# Fitting a nanobody to the helices of FliS

An arginine, with its long hydrocarbon stem and positive tip, stands among acidic and hydrophobic neighbours on a helical face of FliS, a flagellar export chaperone from Gammaproteobacteria. The binder is a nanobody of 118 residues. All structures and binding outcomes described here come from computation, and none has been measured.

Target sequence: MLIAGAQDRIAEARGAMERQQVARQGELVGKAISIVDNLRVSLDHSKGGELAGNLGDLYDYMQRRLVEANATSDPAILAEVHGLLGTVREGWEAIPAEFRHSAT

Starting nanobody: QVQLVESGGGLVQAGGSLRLSCAASRSKYPMDLMGWYRQAPGKQRELVADIYSDGTPKYADSVKGRFTIARDNAKNTAYLQMNSLKPEDTAVYYCNALRTKPLALMLWGQGTQVTVSS

Predicted starting complex, target first:
Amino acid sequence: MLIAGAQDRIAEARGAMERQQVARQGELVGKAISIVDNLRVSLDHSKGGELAGNLGDLYDYMQRRLVEANATSDPAILAEVHGLLGTVREGWEAIPAEFRHSAT
Amino acid sequence: QVQLVESGGGLVQAGGSLRLSCAASRSKYPMDLMGWYRQAPGKQRELVADIYSDGTPKYADSVKGRFTIARDNAKNTAYLQMNSLKPEDTAVYYCNALRTKPLALMLWGQGTQVTVSS
């Protein structure tokens, strides 16, 4: 639900970017960042353990990338974050290895 | 109304150093992410460095080992120490900040000229 909302804001931001609506682009990227931040602060570390920590790192990465996407008006960065959110929605095992930590 | 106050730029010879600062001191809410982008004439704006509220930095490959970003959370201020400057570092440097509370807000500074002569 929140993940799909972030993806929708990103898709809308890409549309605004294509139409050179810089103010609208920034508003929509900002909303996506807020949703990602809500996902990050909602992590239950007491139940999730290592998984919750890895998702937190991924959400932090997404926020950095979204700021850069807006700063450079780069639709490829929006597509990257949209894809990562899709991966999180579909399951943990598909998340890139650099955002996963081994349990030892 | 929150605004970013930038300082530090100027003209320096190659191999020299400059220190930029960027303050959001009028915000009663902390900045989650602060950093600098730069834009040379005819080029796209590119990330130089940013730093998260926990102190975790990120650098563009072109500046790693030469630039250091730091922040003072009590002052809502970030600092960019630029060492071993090269002519290709010549650009307008824009401070950027992200605040997620109470609502997400992305702020941009007016830009600071950095000119590195050979």

Numbering runs sequentially along each chain, without antibody conventions. The arginine is target Arg64, initially met by the nanobody's Leu33 in CDR1 and by Asp50, Tyr52, Thr56 and Lys58 in CDR2. CDR3 lies across target Ile33, Ser34, Asp37, Val67 and Asn70, while the framework covers target Glu68 and Ala71. Each design mutates the running best, beginning with the starting nanobody.

## Design 1

With glycine in place of Asp50 and leucine in place of Lys58, both in CDR2, predicted affinity falls. Asp50 had formed a salt bridge with target Arg64, and Lys58 had packed against that same arginine. The variant has no reliable pose, so neither mutation can be singled out.

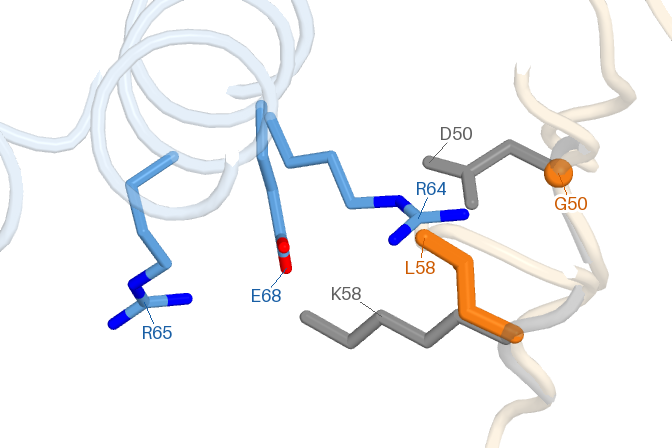
Gly50 and Leu58, overlaid on the earlier pose near Arg64, Arg65 and Glu68, with old side chains gray, new ones orange and target residues blue. The close-ups each come from a single predicted structure, whose polar contacts are dashed; only those that persist from model to model count as bonds in the text.

## Design 2

Phenylalanine in place of Tyr52 and asparagine in place of Lys58 are predicted to strengthen binding greatly, and this design becomes the running best. In CDR2, Phe52 still rests on target Asp60 but leaves Arg64, while Asn58 continues to pack on Arg64. Framework Leu47 gains contact with target Glu68. Removing the lysine plausibly relieves repulsion from nearby target Arg65, although the two mutations share the credit.

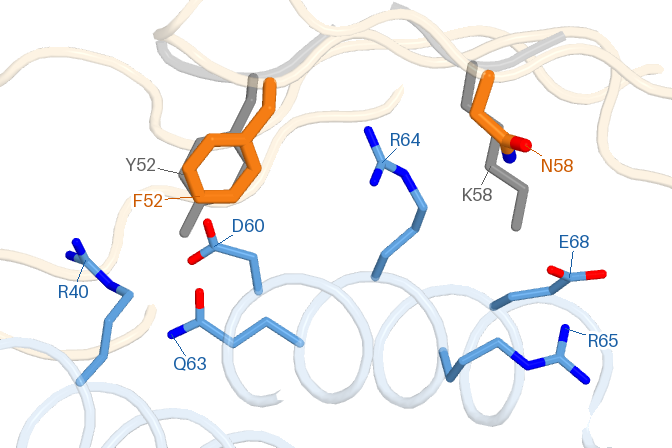
Phe52 and Asn58 with target Asp60, Arg64, Arg65 and Glu68.

## Design 3

Alanine in place of Asn58 and methionine in place of Ala104 come out far behind in the prediction. Ala58 still touches target Arg64. In CDR3, Ala104 had packed on target Gly30 and Ile33 and made a backbone hydrogen bond with Ser34; methionine retains only Gly30. Nearby, the binder's Met106 loses target Gly26, Val29 and Asn70, suggesting that the longer side chain props the loop off the helices.

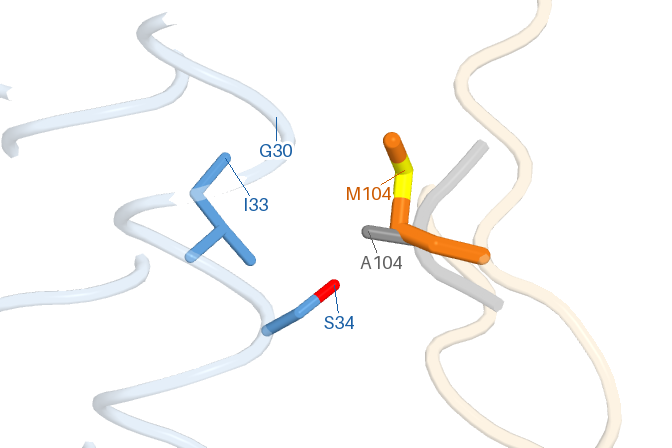
Methionine in place of Ala104, beside target Gly30, Ile33 and Ser34.

## Design 4

Alanine in place of Leu33 is strongly disfavored by the calculation. This CDR1 leucine had packed against target Arg64 and Val67, and without it no dependable pose emerges. A methyl group is probably too short to cover both the arginine's stem and the valine.

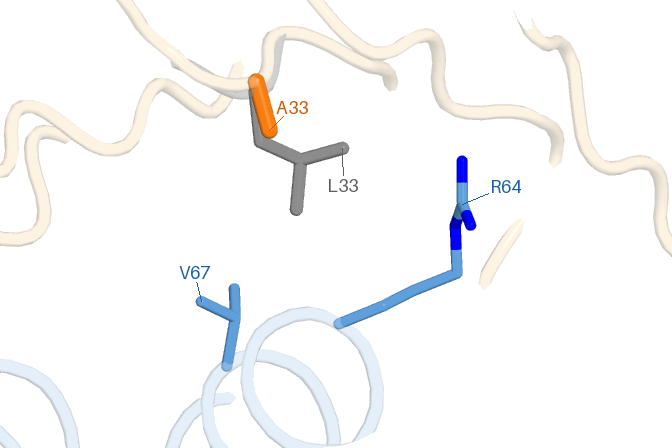
Alanine in place of Leu33, overlaid on the earlier pose beside target Arg64 and Val67.

## Design 5

With lysine in place of Asp32, predicted affinity rises, giving a new running best. The CDR1 aspartate had sat close to the like charge of target Asp37. Lysine forms salt bridges with target Asp37 and Asp60, and both packs on and hydrogen-bonds to Gln63. Turning repulsion into attraction apparently outweighs the proximity of the target's positive Arg40.

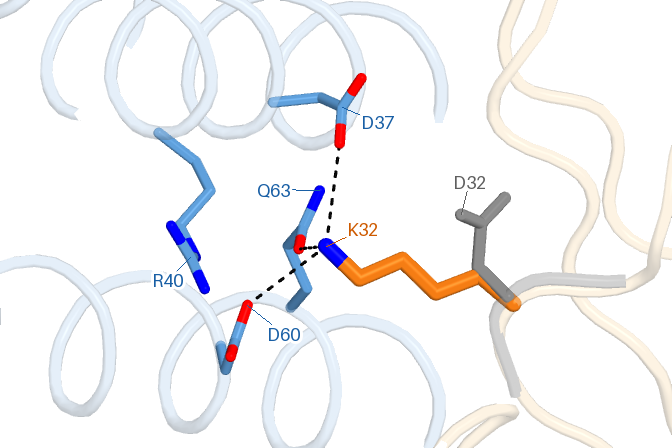
Lysine in place of Asp32, among target Asp37, Arg40, Asp60 and Gln63.

## Design 6

Four CDR2 mutations, serine in place of Asp50, asparagine in place of Thr56, valine in place of Pro57 and arginine in place of Asn58, are together predicted to weaken binding. Ser50 gives up the salt bridge to target Arg64, Asn56 still hydrogen-bonds to that arginine, and Val57 has no lasting contact. Arg58 pairs with target Glu68 but returns positive charge near Arg65, and the binder's Leu47 loses Glu68. The new salt bridge seems not to repay these costs.

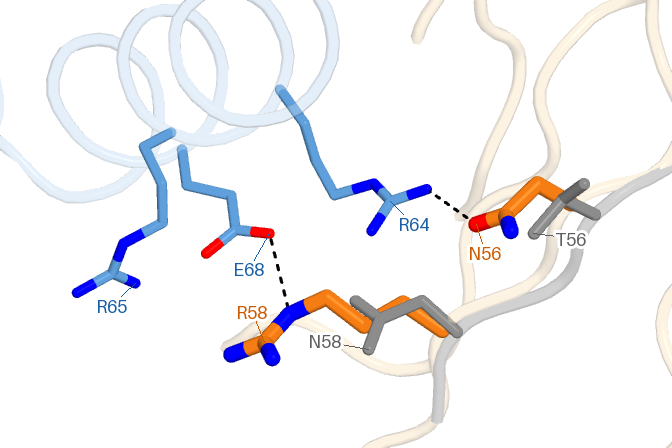
Arg58 and Asn56 with target Arg64, Arg65 and Glu68.

## Design 7

Tyrosine in place of Lys101 leaves predicted affinity about level, and the lysine stays. The CDR3 salt bridge to target Asp37 disappears, and tyrosine finds no stable partner. That bridge appears dispensable, perhaps because the binder's Lys32 already pairs with the same aspartate.

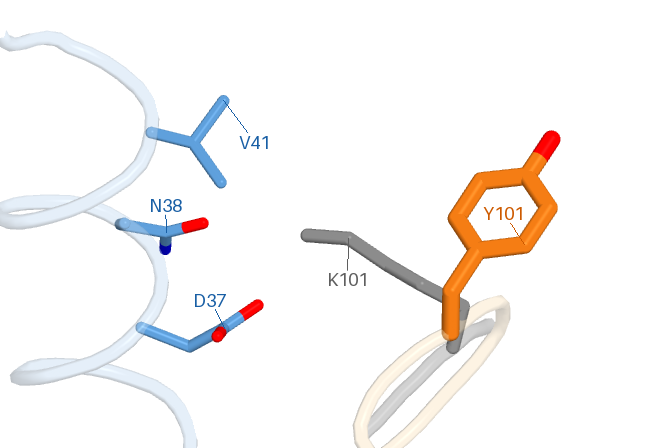
Tyrosine in place of Lys101, near target Asp37, Asn38 and Val41.

## Design 8

Serine in place of Thr56 and glutamine in place of Arg99 make little difference to the prediction, so the running best stands. Ser56 preserves CDR2's backbone hydrogen bond with target Arg64, and CDR3 position 99 has no persistent contact either way. The salt bridge from the binder's Lys101 to target Asp37 again lapses without evident cost.

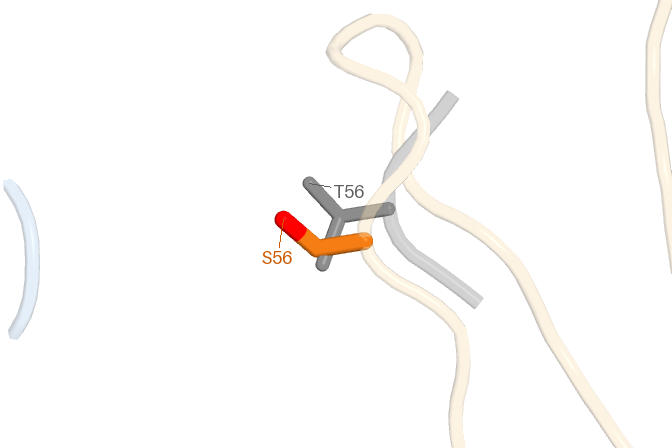
Serine in place of Thr56, with no target residue near enough to be drawn.

## Design 9

Predicted affinity falls sharply with alanine in place of Leu33 and serine in place of Ala104. Ala33 loses hold of target Arg64 and Val67, while Ser104 only grazes target Gly30 and Ser34. The binder's Lys32 also loses target Gln63, and its Leu98 loses Val67. Since Ala33 alone was costly in design 4, the serine's share is uncertain.

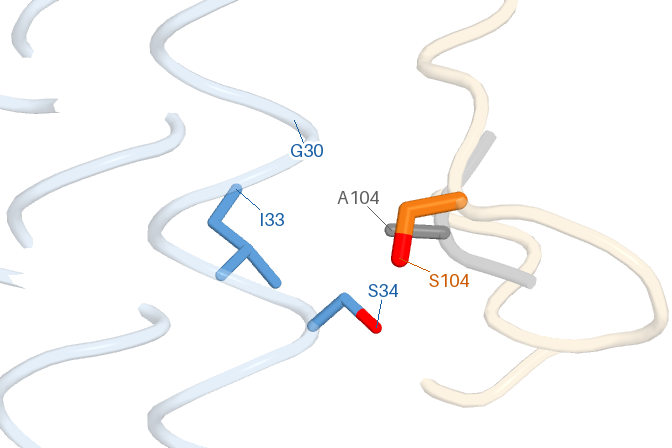
Serine in place of Ala104, beside target Gly30, Ile33 and Ser34.

## Design 10

The calculation disfavors tryptophan in place of Phe52. Both rings pack on target Asp60 and Arg64, but with tryptophan the binder's Leu33 loses target Val67, and Asp50 loses its salt bridge to Arg64. The larger ring probably nudges its neighbours out of position.

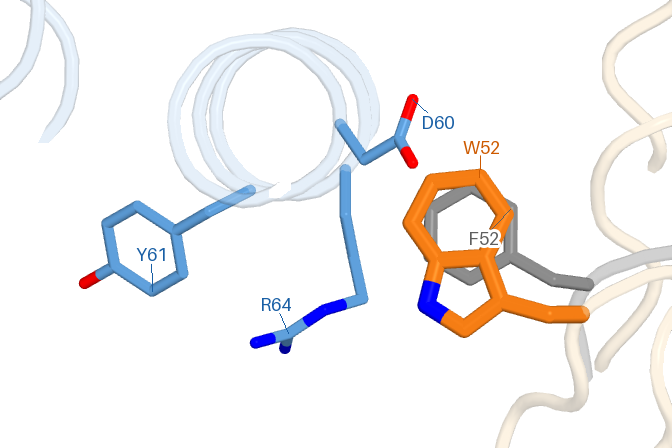
Tryptophan in place of Phe52, against target Asp60, Tyr61 and Arg64.

## Design 11

Tyrosine in place of Leu33, serine in place of Asp50, aspartate in place of Thr100 and serine in place of Lys101 leave the design far behind in the prediction. No pose is trustworthy. The mutations replace the leucine on target Arg64 and Val67, remove salt bridges to Arg64 and Asp37, and put an acid where threonine had packed on Asp37. Several could contribute.

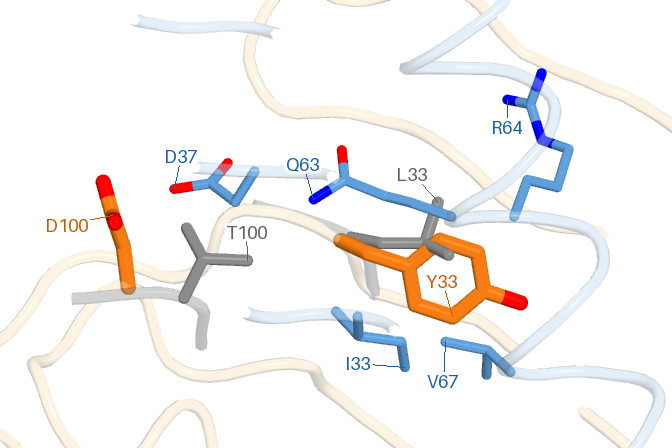
Tyr33 and Asp100, overlaid on the earlier pose near target Ile33, Asp37, Arg64 and Val67.

## Design 12

Isoleucine in place of Pro30, glutamine in place of Arg99, arginine in place of Lys101 and glycine in place of Leu103 come out ahead in the prediction, and all four enter the running best. Arg101 maintains the salt bridge to target Asp37, Gly103 brushes target Ser34 as leucine did, and Ile30 and Gln99 make no sustained contact. Target Arg64 gains a hydrogen bond from the binder's Asn58 but loses its bonds to Asp50 and Thr56. These contacts do not explain the gain; altered CDR1 or CDR3 shape is one possibility.

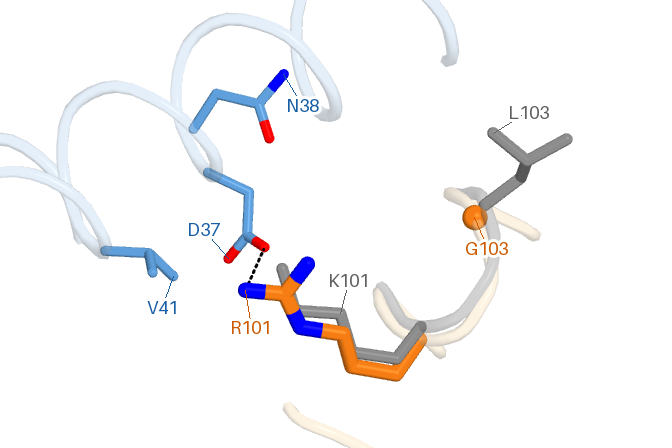
Arg101 and Gly103 with target Asp37, Asn38 and Val41.

## Design 13

Serine in place of Leu33 and phenylalanine in place of Leu98 are predicted to weaken binding greatly. Both leucines had touched target Val67. Ser33 keeps it but loses Arg64, while Phe98 in CDR3 keeps target Ile33 and trades Val67 for Gly30. The nanobody shifts, breaking the salt bridge from its Lys32 to target Asp60. Shrinking one side chain and enlarging the other seems to spoil the fit.

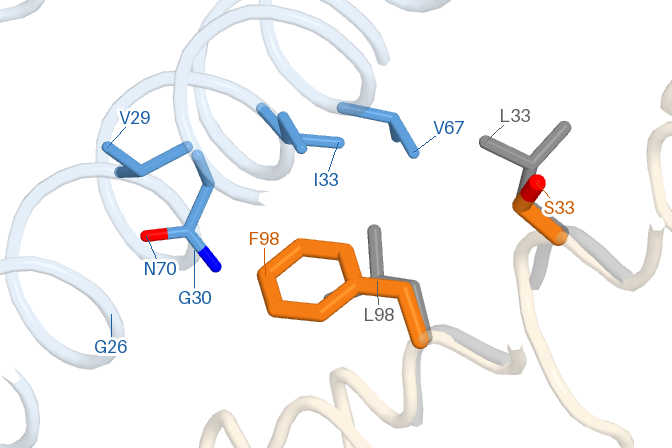
Phe98 and Ser33 near target Gly30, Ile33 and Val67, with the old binder overlaid on the new pose.

## Design 14

With tyrosine in place of Asp50 and glutamine in place of Met106, predicted affinity drops steeply. The pose is too uncertain to read. Met106 in CDR3 had covered target Gly26, Val29, Ile33, Val67 and Asn70, a largely nonpolar patch that probably suits an amide poorly. Tyrosine may also crowd target Arg64, where Asp50 had packed.

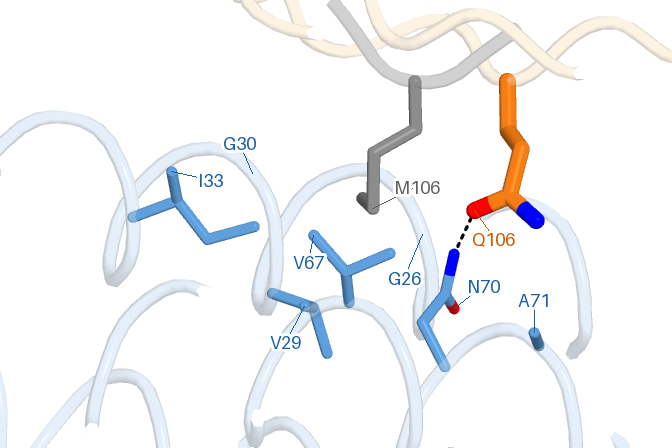
Glutamine in place of Met106, near target Gly26, Val29, Ile33, Val67 and Asn70.

## Design 15

The calculation strongly disfavors the combination of glutamate in place of Asp50, aspartate in place of Asn96, aspartate in place of Thr100 and lysine in place of Arg101. No convincing pose results. Glutamate lengthens a side chain that had packed on target Arg64, and Asn96 had only skimmed target Val67. Lys101 served in earlier designs, whereas Asp100, facing target Asp37 as in design 11, is a plausible source of repulsion.

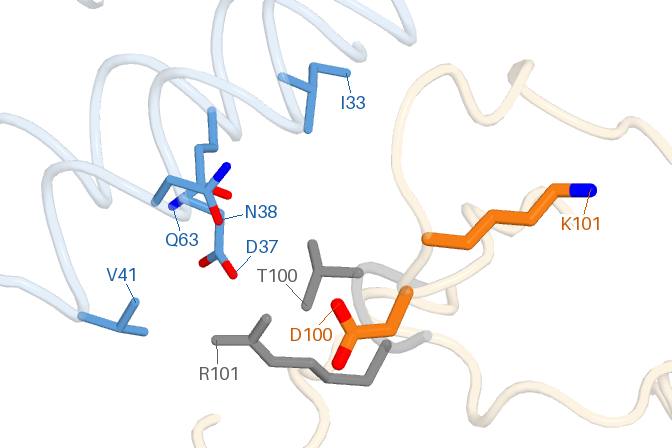
Asp100 and Lys101 with target Ile33, Asp37, Asn38 and Val41.

## Design 16

Tyrosine in place of Thr100 brings a large fall in predicted affinity. Like threonine, it packs on target Asp37, but the binder's Lys32 loses its hydrogen bond to target Gln63. Target Arg64 regains its bonds to the binder's Asp50 and Thr56 and loses the one to Asn58. The ring may be too bulky here, though the contacts hardly account for so large a loss.

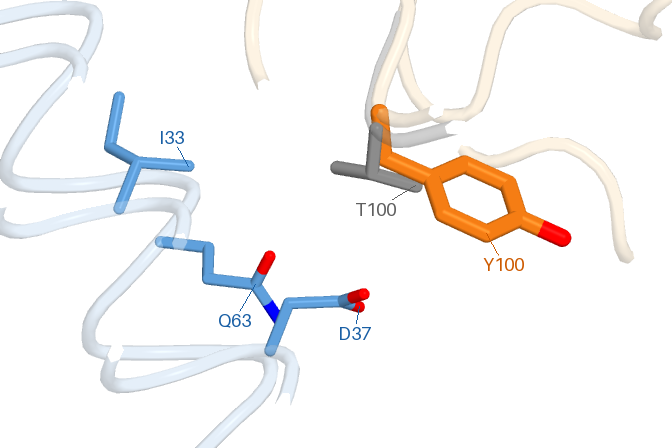
Tyrosine in place of Thr100, beside target Ile33, Asp37 and Gln63.

## Design 17

Arginine in place of Lys32 comes out roughly even in the prediction, and lysine is retained. Arginine keeps the salt bridges to target Asp37 and Asp60 and the hydrogen bond to Gln63, adding packing on Arg40. Either long, positive side chain appears to serve.

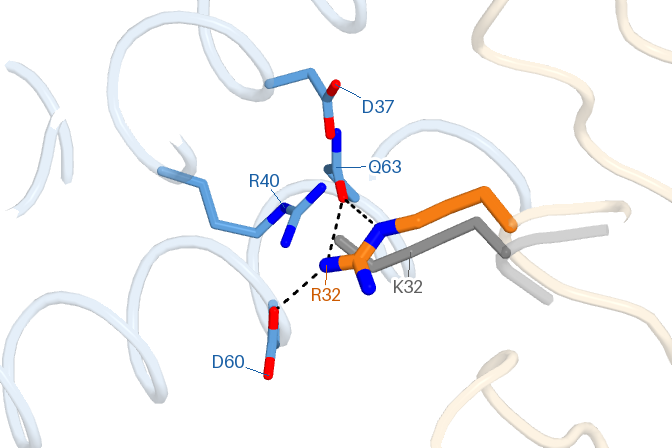
Arginine in place of Lys32, among target Asp37, Arg40, Asp60 and Gln63.

## The resulting nanobody

Design 12 is the best overall, with a confidently modelled interface and predicted affinity far above the start. It carries Ile30, Lys32, Phe52, Asn58, Gln99, Arg101 and Gly103.

Final sequence: QVQLVESGGGLVQAGGSLRLSCAASRSKYIMKLMGWYRQAPGKQRELVADIFSDGTPNYADSVKGRFTIARDNAKNTAYLQMNSLKPEDTAVYYCNALQTRPGALMLWGQGTQVTVSS

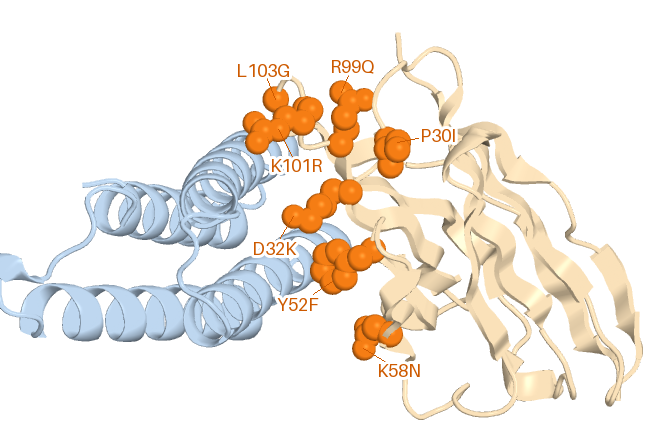
The whole final complex, with the target pale blue, the binder pale orange and side chains that differ from the start as orange spheres.

## What FliS wants from a binder

The predictions favor a hydrophobic centre, with the binder's Leu33 on target Arg64 and Val67. Its Leu98, Ala104 and Met106 extend the packing around target Ile33, although these three were never mutated alone. Framework Tyr37, Leu47 and Trp108 cover target Glu68, Ala71 and Thr72.

At binder position 32, they favor lysine or arginine reaching target Asp37 and Asp60, while the positive charge at 101 appears optional. Around target Arg64, they favor the binder's Phe52 together with a neutral, polar Asn58. Asp50 is worth keeping, since every design that replaces it falls behind, but those all carry other mutations, and the best design lacks its salt bridge.

The clearest things to avoid in the binder are an acid at 32, alanine at 33, tryptophan at 52 and tyrosine at 100. Less directly, the predictions count against positive charge at 58, an acid at 100, anything larger than alanine at 104 and a polar side chain at 106.